Designing an antibody Fv against monkeypox virus profilin

The target is profilin from monkeypox virus: MAEWHKIIEDISKNNKFEDAAIVDYKTTKNVLAAIPNRTFAKINPGEVIPLITNHNILKPLIGQKFCIVYTNSLMDENTYAMELLTGYAPVSPIVIARTHTALIFLMGKPTTSRRDVYRTCRDHATRVRATGN

The starting Fv, with its heavy and light chains each numbered sequentially: VH: QVQLQQSGPRLVRPSQTLSLTCAISGDSVNNNTAFWSWIRQSPSRGLEWLGRTLANFPWLNDYAVSVKSRITVNPDTSRNQFTLQLNSVTPEDTALYYCARELIEYNAFDIWGQGTLVTVSS VL: QSALTQPASVSGSPGQSITISCTGTSSDFGDSTAVSWYQQHPDKAPKVLLYEDDERPSGVSSRFSGSKSGNTASLTISGLQAEDQADYHCSSIGRNTPVVFGGGTKLTVL

A model of the two together, with the target as the first chain:
Amino acid sequence: MAEWHKIIEDISKNNKFEDAAIVDYKTTKNVLAAIPNRTFAKINPGEVIPLITNHNILKPLIGQKFCIVYTNSLMDENTYAMELLTGYAPVSPIVIARTHTALIFLMGKPTTSRRDVYRTCRDHATRVRATGN
Amino acid sequence: QVQLQQSGPRLVRPSQTLSLTCAISGDSVNNNTAFWSWIRQSPSRGLEWLGRTLANFPWLNDYAVSVKSRITVNPDTSRNQFTLQLNSVTPEDTALYYCARELIEYNAFDIWGQGTLVTVSS
Amino acid sequence: QSALTQPASVSGSPGQSITISCTGTSSDFGDSTAVSWYQQHPDKAPKVLLYEDDERPSGVSSRFSGSKSGNTASLTISGLQAEDQADYHCSSIGRNTPVVFGGGTKLTVL
């Protein structure tokens, strides 16, 4: 079993990031770990399904709030990442990275570089993938 | 391949409204991967970002604090263009005005219009 | 209102390397603010040279490179050529606006 709560704990200590969650996509599609009392903690299975099944999704709901997809390689096994913006103020960068079993959602602060959010989110997914998860 | 073509008056009297248009070819004003912005340039202040629109998310339009009370940036989907409207102009608004595409992936302005020199004078 | 600080002018001889600085406050640059750079020849619109601190768009010479450390970003032009004579502008995301520009730097090639 991956240590999902440790990943969220490490993210929450970094002042560059506003929100994070890890969500199963293989079975229950429930939240496995999240920063409490934030938007991503509210992600439900109905929001997960379109992310993994609709390769042309542009305006997904994430925690019941619309986001804007501008780069989608989520289901690509080499990249396994989707890049988004919040569809609401303040406009903030979001990355979703896919492990073998879970999706890692990471939101930066409005001033956080899109590259930093991408690298951090994807690096966590890469480490989890190396454990078989 | 993407081009921005500006049009509008070059002389505006004080207290009037400055209106400029930016026509887009090779891309769509509805493109969710880009913001559409107006930027002006003067010798005293250099480049100054004025505002932007994201056509499918108009509540995310944003404007520089210095002009926020007087400015509107509007997309026009049917003509594939966007406009700048700056009310109650003064000689301080004399500048070279540019429209520009801000690609979200770049976090930068990758395509600029040709520029329109607007003089505010009696 | 904050503008990013650039030197008003720099100069260099053909073949030399020059560096143009762009300094903001901590609120202008933040921990993760991305910097972009633009070249502007006389009577022309600006052209993007670099984005995300150091990335080059397709078609921009590798003679142009960038870096950022703390509250200072730098544009370096190596192998200076006559056509590099232009104005150079930096830009970043500001706390109170999504975009803040520097005052611009005029590069003279001697």

All structures and binding outcomes here come from computation, and none has been measured.

What does heavy L60→V / light D31→Y do to the starting design?

Prediction: The pair is expected to reduce affinity. It shortens a hydrophobic side chain in CDR-H2 and trades a CDR-L1 acid for a ring. Neither design docks reliably, so contacts cannot say why. The start remains the current lead.

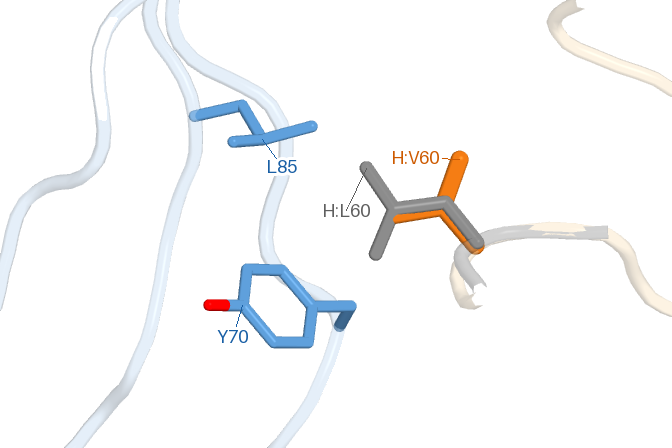
Heavy L60→V near target Y70 and L85, with the old binder laid onto the new pose, the old side chain gray, the new orange and the target blue. Throughout, dashed lines are the polar contacts of just the one model drawn; the text goes by what most predictions agree on, which may be fewer bonds.

Suppose that heavy position turns small and polar, with L60→S alone?

Prediction: This probably reduces modelled affinity. Serine gives up hydrophobic surface, but there is no trustworthy pose to interpret.

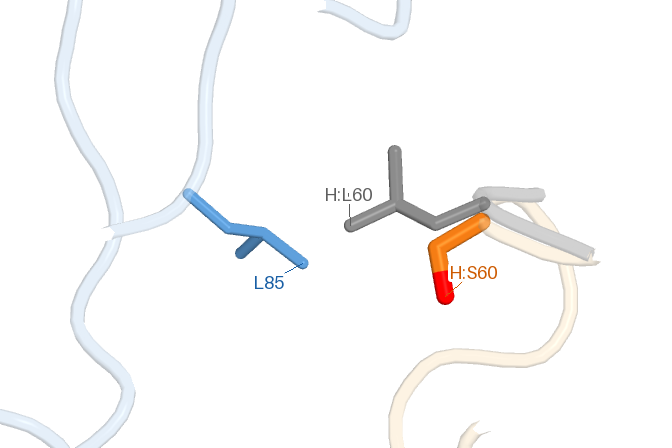
Heavy L60→S near target L85, with the old binder overlaid on the new pose.

What about an aromatic ring in CDR-H3, through heavy N107→Y?

Prediction: Reduced affinity is expected. The placement stays uncertain, leaving the cause unknown.

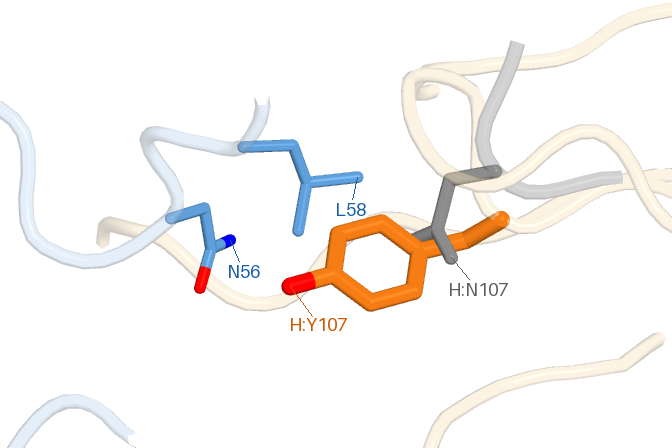
Heavy N107→Y near target N56 and L58, with the old binder overlaid on the new pose.

What happens when heavy E105→T / light D31→Q removes acids from CDR-H3 and CDR-L1?

Prediction: Modelled affinity is probably reduced. Both replacements are polar and neutral, and the complex is too poorly defined to offer a reason.

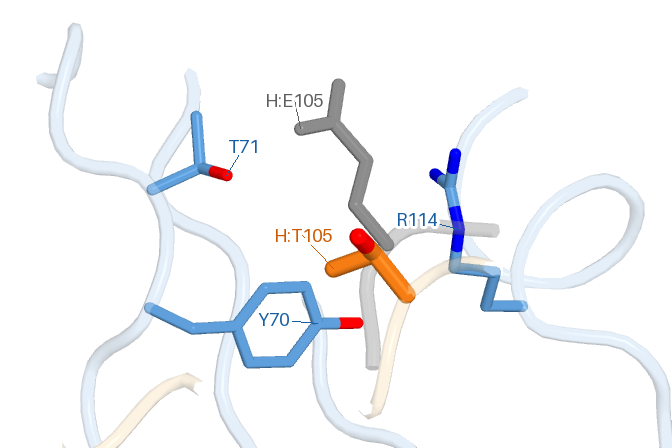
Heavy E105→T with target Y70, T71 and R114.

And heavy F57→W / N107→V, a larger ring in CDR-H2 with a branched hydrophobe in CDR-H3?

Prediction: Together they are expected to reduce affinity. Again no reliable structure shows why.

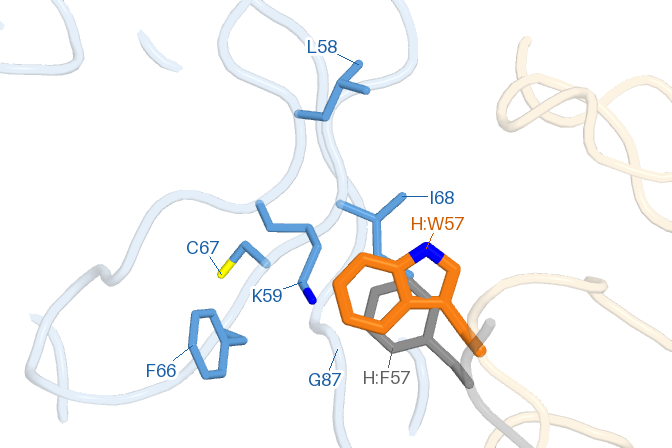
Heavy F57→W with target K59, F66, I68 and G87.

How does CDR-L1 take a glycine, light S32→G?

Prediction: The change is likely to reduce computed affinity. Glycine removes a hydroxyl and frees the backbone, but without a dependable pose neither effect can be blamed. The start is still the current lead.

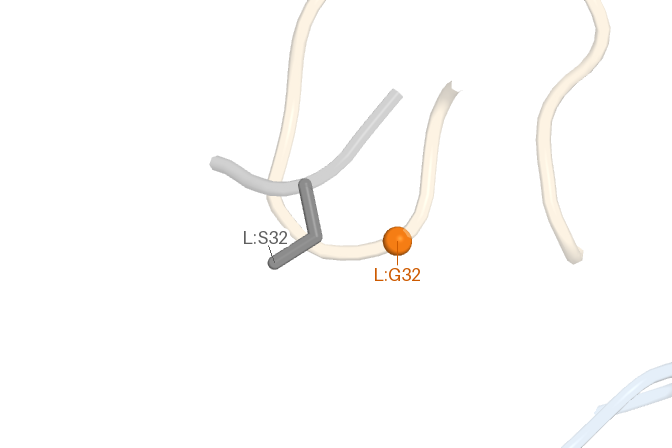
Light S32→G, with the old binder overlaid on the new pose.

What if hydrophobic bulk moves one place along CDR-L3, with light I93→T / G94→L?

Prediction: This is expected to enhance affinity greatly, and it becomes the current lead. The Fv now takes a well-defined position, yet light T93 only grazes target P110 and T111, and light L94 just reaches T111. Such faint contacts hardly explain the gain. Replacing a flexible glycine may steady the loop, though the two changes cannot be credited separately.

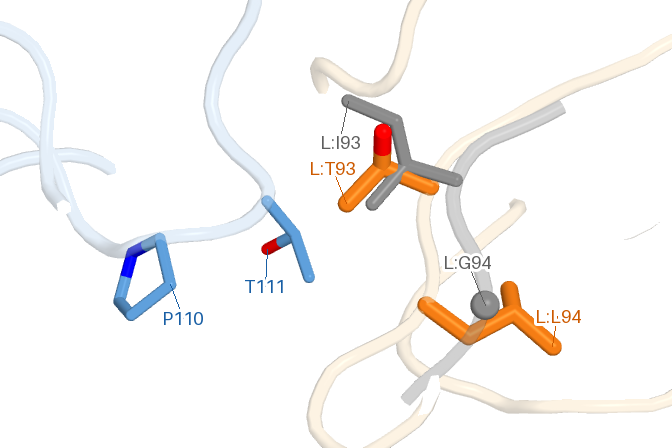
Light I93→T / G94→L with target P110 and T111.

What comes of heavy L54→F / E102→D, a ring in CDR-H2 and a shorter acid in CDR-H3?

Prediction: Slightly enhanced affinity is expected, and both changes join the current lead. Heavy L54 only brushed I68, on a target strand, whereas phenylalanine rests against it. Heavy 102 has no lasting target contact with either acid. Elsewhere, light D53 gains a salt bridge to target R115, heavy E105 is no longer near the like charge of target E83, and heavy T33 leaves target Y70. Better hydrophobic coverage of I68 is plausible as a cause, but is not isolated.

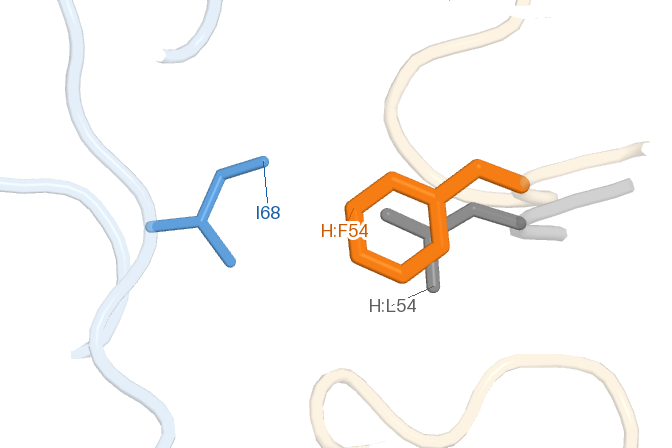
Heavy L54→F with target I68.

Back in CDR-L3, how does light T93→N / L94→H fare?

Prediction: The pair is expected to reduce affinity sharply and is dropped. Light N93 loses threonine's faint contacts, while H94 sits more closely against target T111. Polar contacts appear from heavy E105 and light D31 and S32 to target R114, K109 and D116, respectively. However, heavy F35 comes off target L85, heavy E105 comes off target Y70, and heavy I104 loses its backbone hydrogen bond to R114. The loop may influence how the whole Fv is seated.

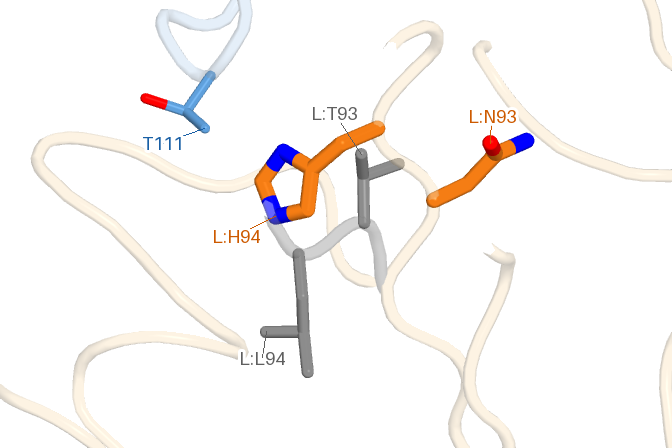
Light T93→N / L94→H near target T111, with the old binder overlaid on the new pose.

Does one extra methylene in CDR-L1 matter, as in light D31→E?

Prediction: Affinity is expected to stay about the same, so the current lead stands. Aspartate skimmed target D116, and glutamate finds no steady partner. Heavy N56 gains a backbone hydrogen bond to target K59 and heavy F57 meets target F66, perhaps offsetting the lost bridge from light D53 to target R115.

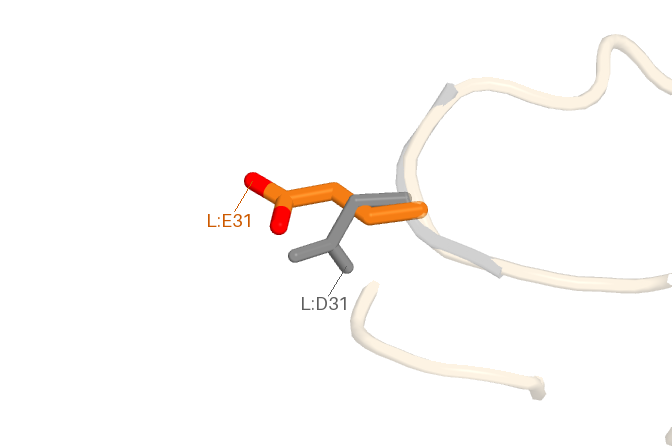
Close-up of light D31→E.

What follows from heavy I104→V / N107→L, trimming one CDR-H3 hydrophobe and adding another?

Prediction: Expected affinity is reduced, and neither change is kept. Heavy V104 retains isoleucine's packing against target Y70 and L85 and its backbone hydrogen bond to target R114. Heavy L107 lies against R114, as asparagine did. Heavy N32 and F54 gain packing, but heavy E105 leaves Y70 and nears target E83, and the light D53 salt bridge goes. Charge repulsion, a smaller hydrophobe or a poor match between leucine and arginine could each contribute.

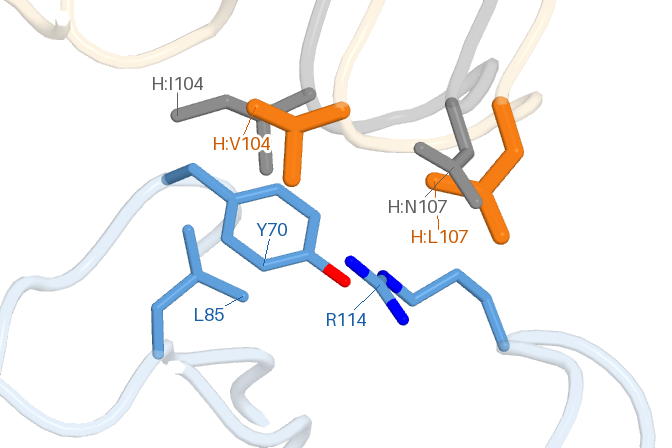
Heavy I104→V / N107→L with target Y70, L85 and R114.

How does heavy N107→Y behave on the current lead?

Prediction: It is expected to reduce affinity greatly and is set aside. Asparagine lay against target R114, while with tyrosine the complex loses its defined pose. The ring may be too large for this spot.

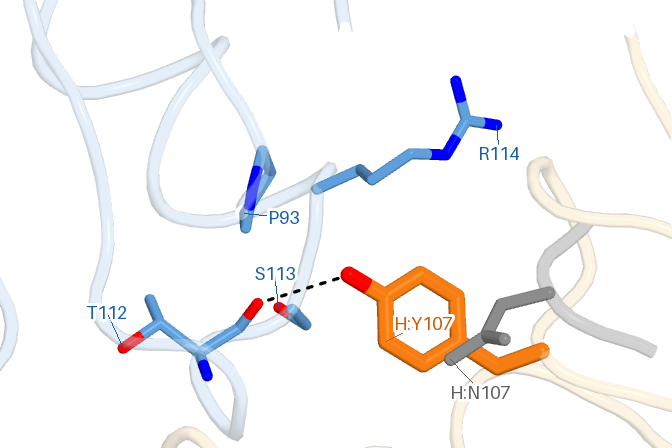
Heavy N107→Y with target P93, T112, S113 and R114.

What of heavy N32→Y / light T33→N, in the first CDR of each chain?

Prediction: Reduced affinity is expected, leaving the current lead in place. Heavy Y32 keeps the contact with target I68 and adds K59, but light N33 only grazes target T111, where threonine packed. Heavy F35 shifts from target L85 to V91, and heavy F57 from target K59 to F66. Target R114 gains a hydrogen bond from heavy N107 but loses the one from the heavy I104 backbone. These rearrangements may cost more than the ring adds.

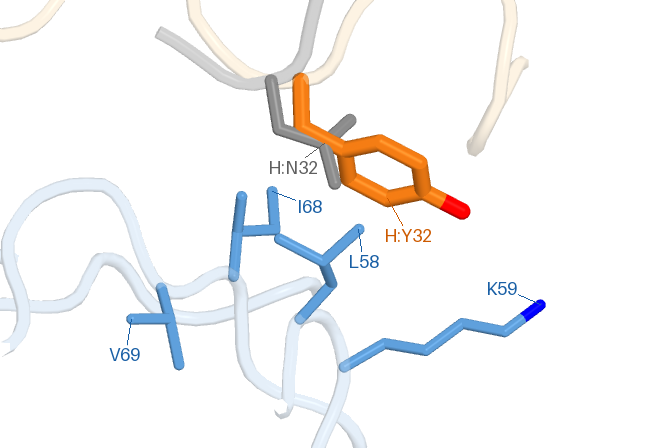
Heavy N32→Y with target L58, K59, I68 and V69.

One place earlier in CDR-H1, what does heavy N31→T do?

Prediction: It is expected to enhance affinity slightly and enters the current lead. Neither side chain holds a target contact, and the design loses both heavy E105's packing against target Y70 and light D53's bridge to target R115. The contacts do not explain the gain.

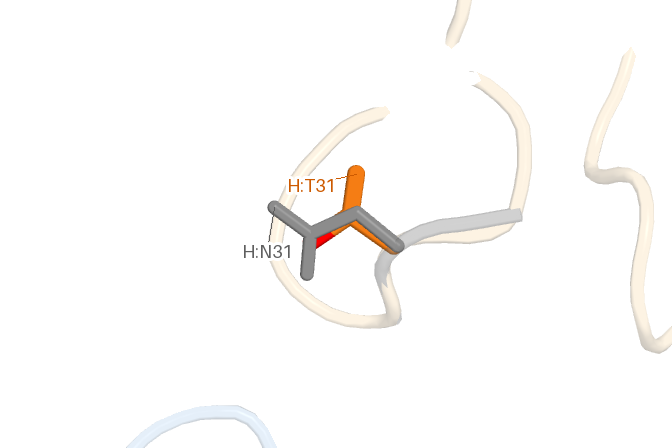
Close-up of heavy N31→T.

Suppose acids in CDR-H3 and CDR-L2 become tyrosines, with heavy E105→Y / light E52→Y?

Prediction: A large reduction in affinity is expected, and the pair is discarded. Heavy Y105 leans on target R114, which glutamate only brushed. Light Y52 covers target S113 through R115 and keeps its backbone hydrogen bond to R115, but loses glutamate's hydrogen bond to the R114 backbone. Light T33 gains hydrogen bonds, while heavy L60, heavy N107 and light S32 lose packing. This arginine-bearing helix may prefer an acid at light 52, although that change is not tested alone.

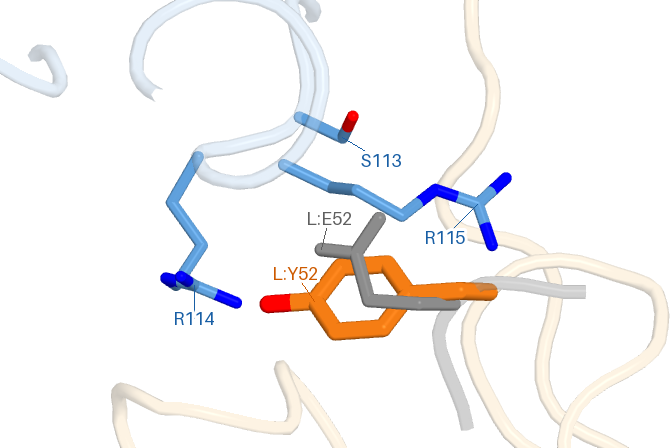
Light E52→Y with target S113, R114 and R115.

What if positive charges come in, through heavy N32→R / E105→K?

Prediction: Expected affinity is essentially unchanged, and the current lead stays. Heavy R32 trades packing against target I68 for contact with target L58 and hydrogen bonds to the I57 and V69 backbones. Heavy K105 replaces faint contacts with a salt bridge to target E83, and the light chain gains contacts at target T111 and T112. The cost of desolvating and ordering long, charged side chains may cancel these additions.

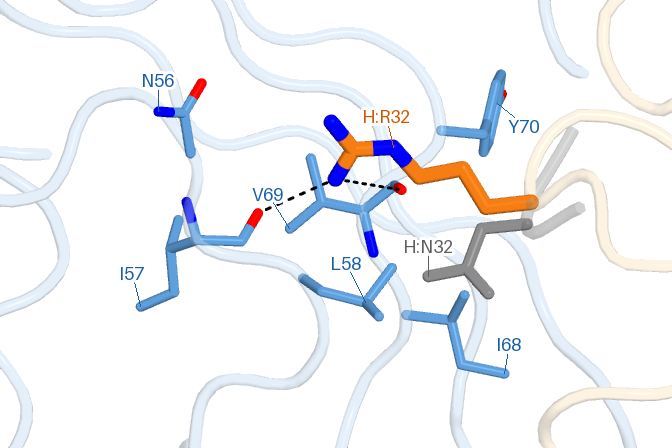
Heavy N32→R with target I57, L58, I68 and V69.

The best design overall, with predicted affinity far above the start, carries heavy N31→T / L54→F / E102→D and light I93→T / G94→L: VH: QVQLQQSGPRLVRPSQTLSLTCAISGDSVNTNTAFWSWIRQSPSRGLEWLGRTFANFPWLNDYAVSVKSRITVNPDTSRNQFTLQLNSVTPEDTALYYCARDLIEYNAFDIWGQGTLVTVSS VL: QSALTQPASVSGSPGQSITISCTGTSSDFGDSTAVSWYQQHPDKAPKVLLYEDDERPSGVSSRFSGSKSGNTASLTISGLQAEDQADYHCSSTLRNTPVVFGGGTKLTVL

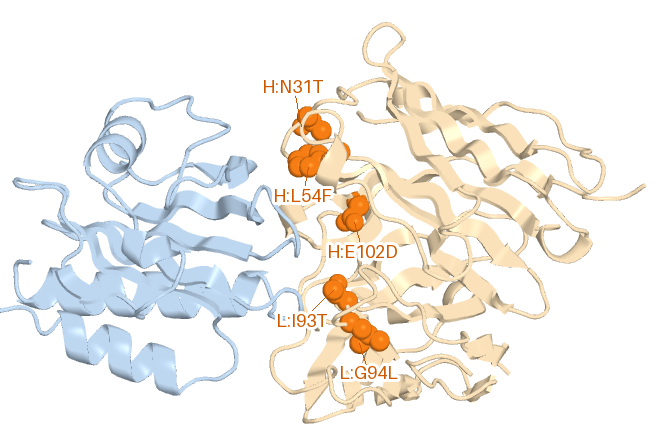
The final complex, with the target pale blue, the binder pale orange and side chains that differ from the start as orange spheres.

What, then, does this target want? The predictions favor aromatic and aliphatic heavy-chain residues over its strands and neighboring loops. Heavy F54 and F57, joined by the small polar N32, cover target I68. Heavy F35 and I104 meet target L85, with I104 also on Y70. Heavy L60 lies against target G87, Y88 and V91, and heavy W59 hydrogen-bonds to the G87 backbone.

Around the target's R114 and R115, they favor acids and compact side chains. Light D54 and E55 form salt bridges to R115, light E52 hydrogen-bonds to both residues, and R114 takes a backbone hydrogen bond from heavy I104 and packing from heavy N107. The small light S32 and A34 sit against target S113. In CDR-L3, the pairing of T93 and L94 brings the largest predicted gain despite scant contact.

The predictions argue against tyrosine at heavy 107, asparagine with histidine at light 93 and 94, and tyrosines together at heavy 105 and light 52. They also disfavor designs that add polar contacts while pulling heavy F35 off target L85 and breaking the heavy I104 backbone bond to target R114.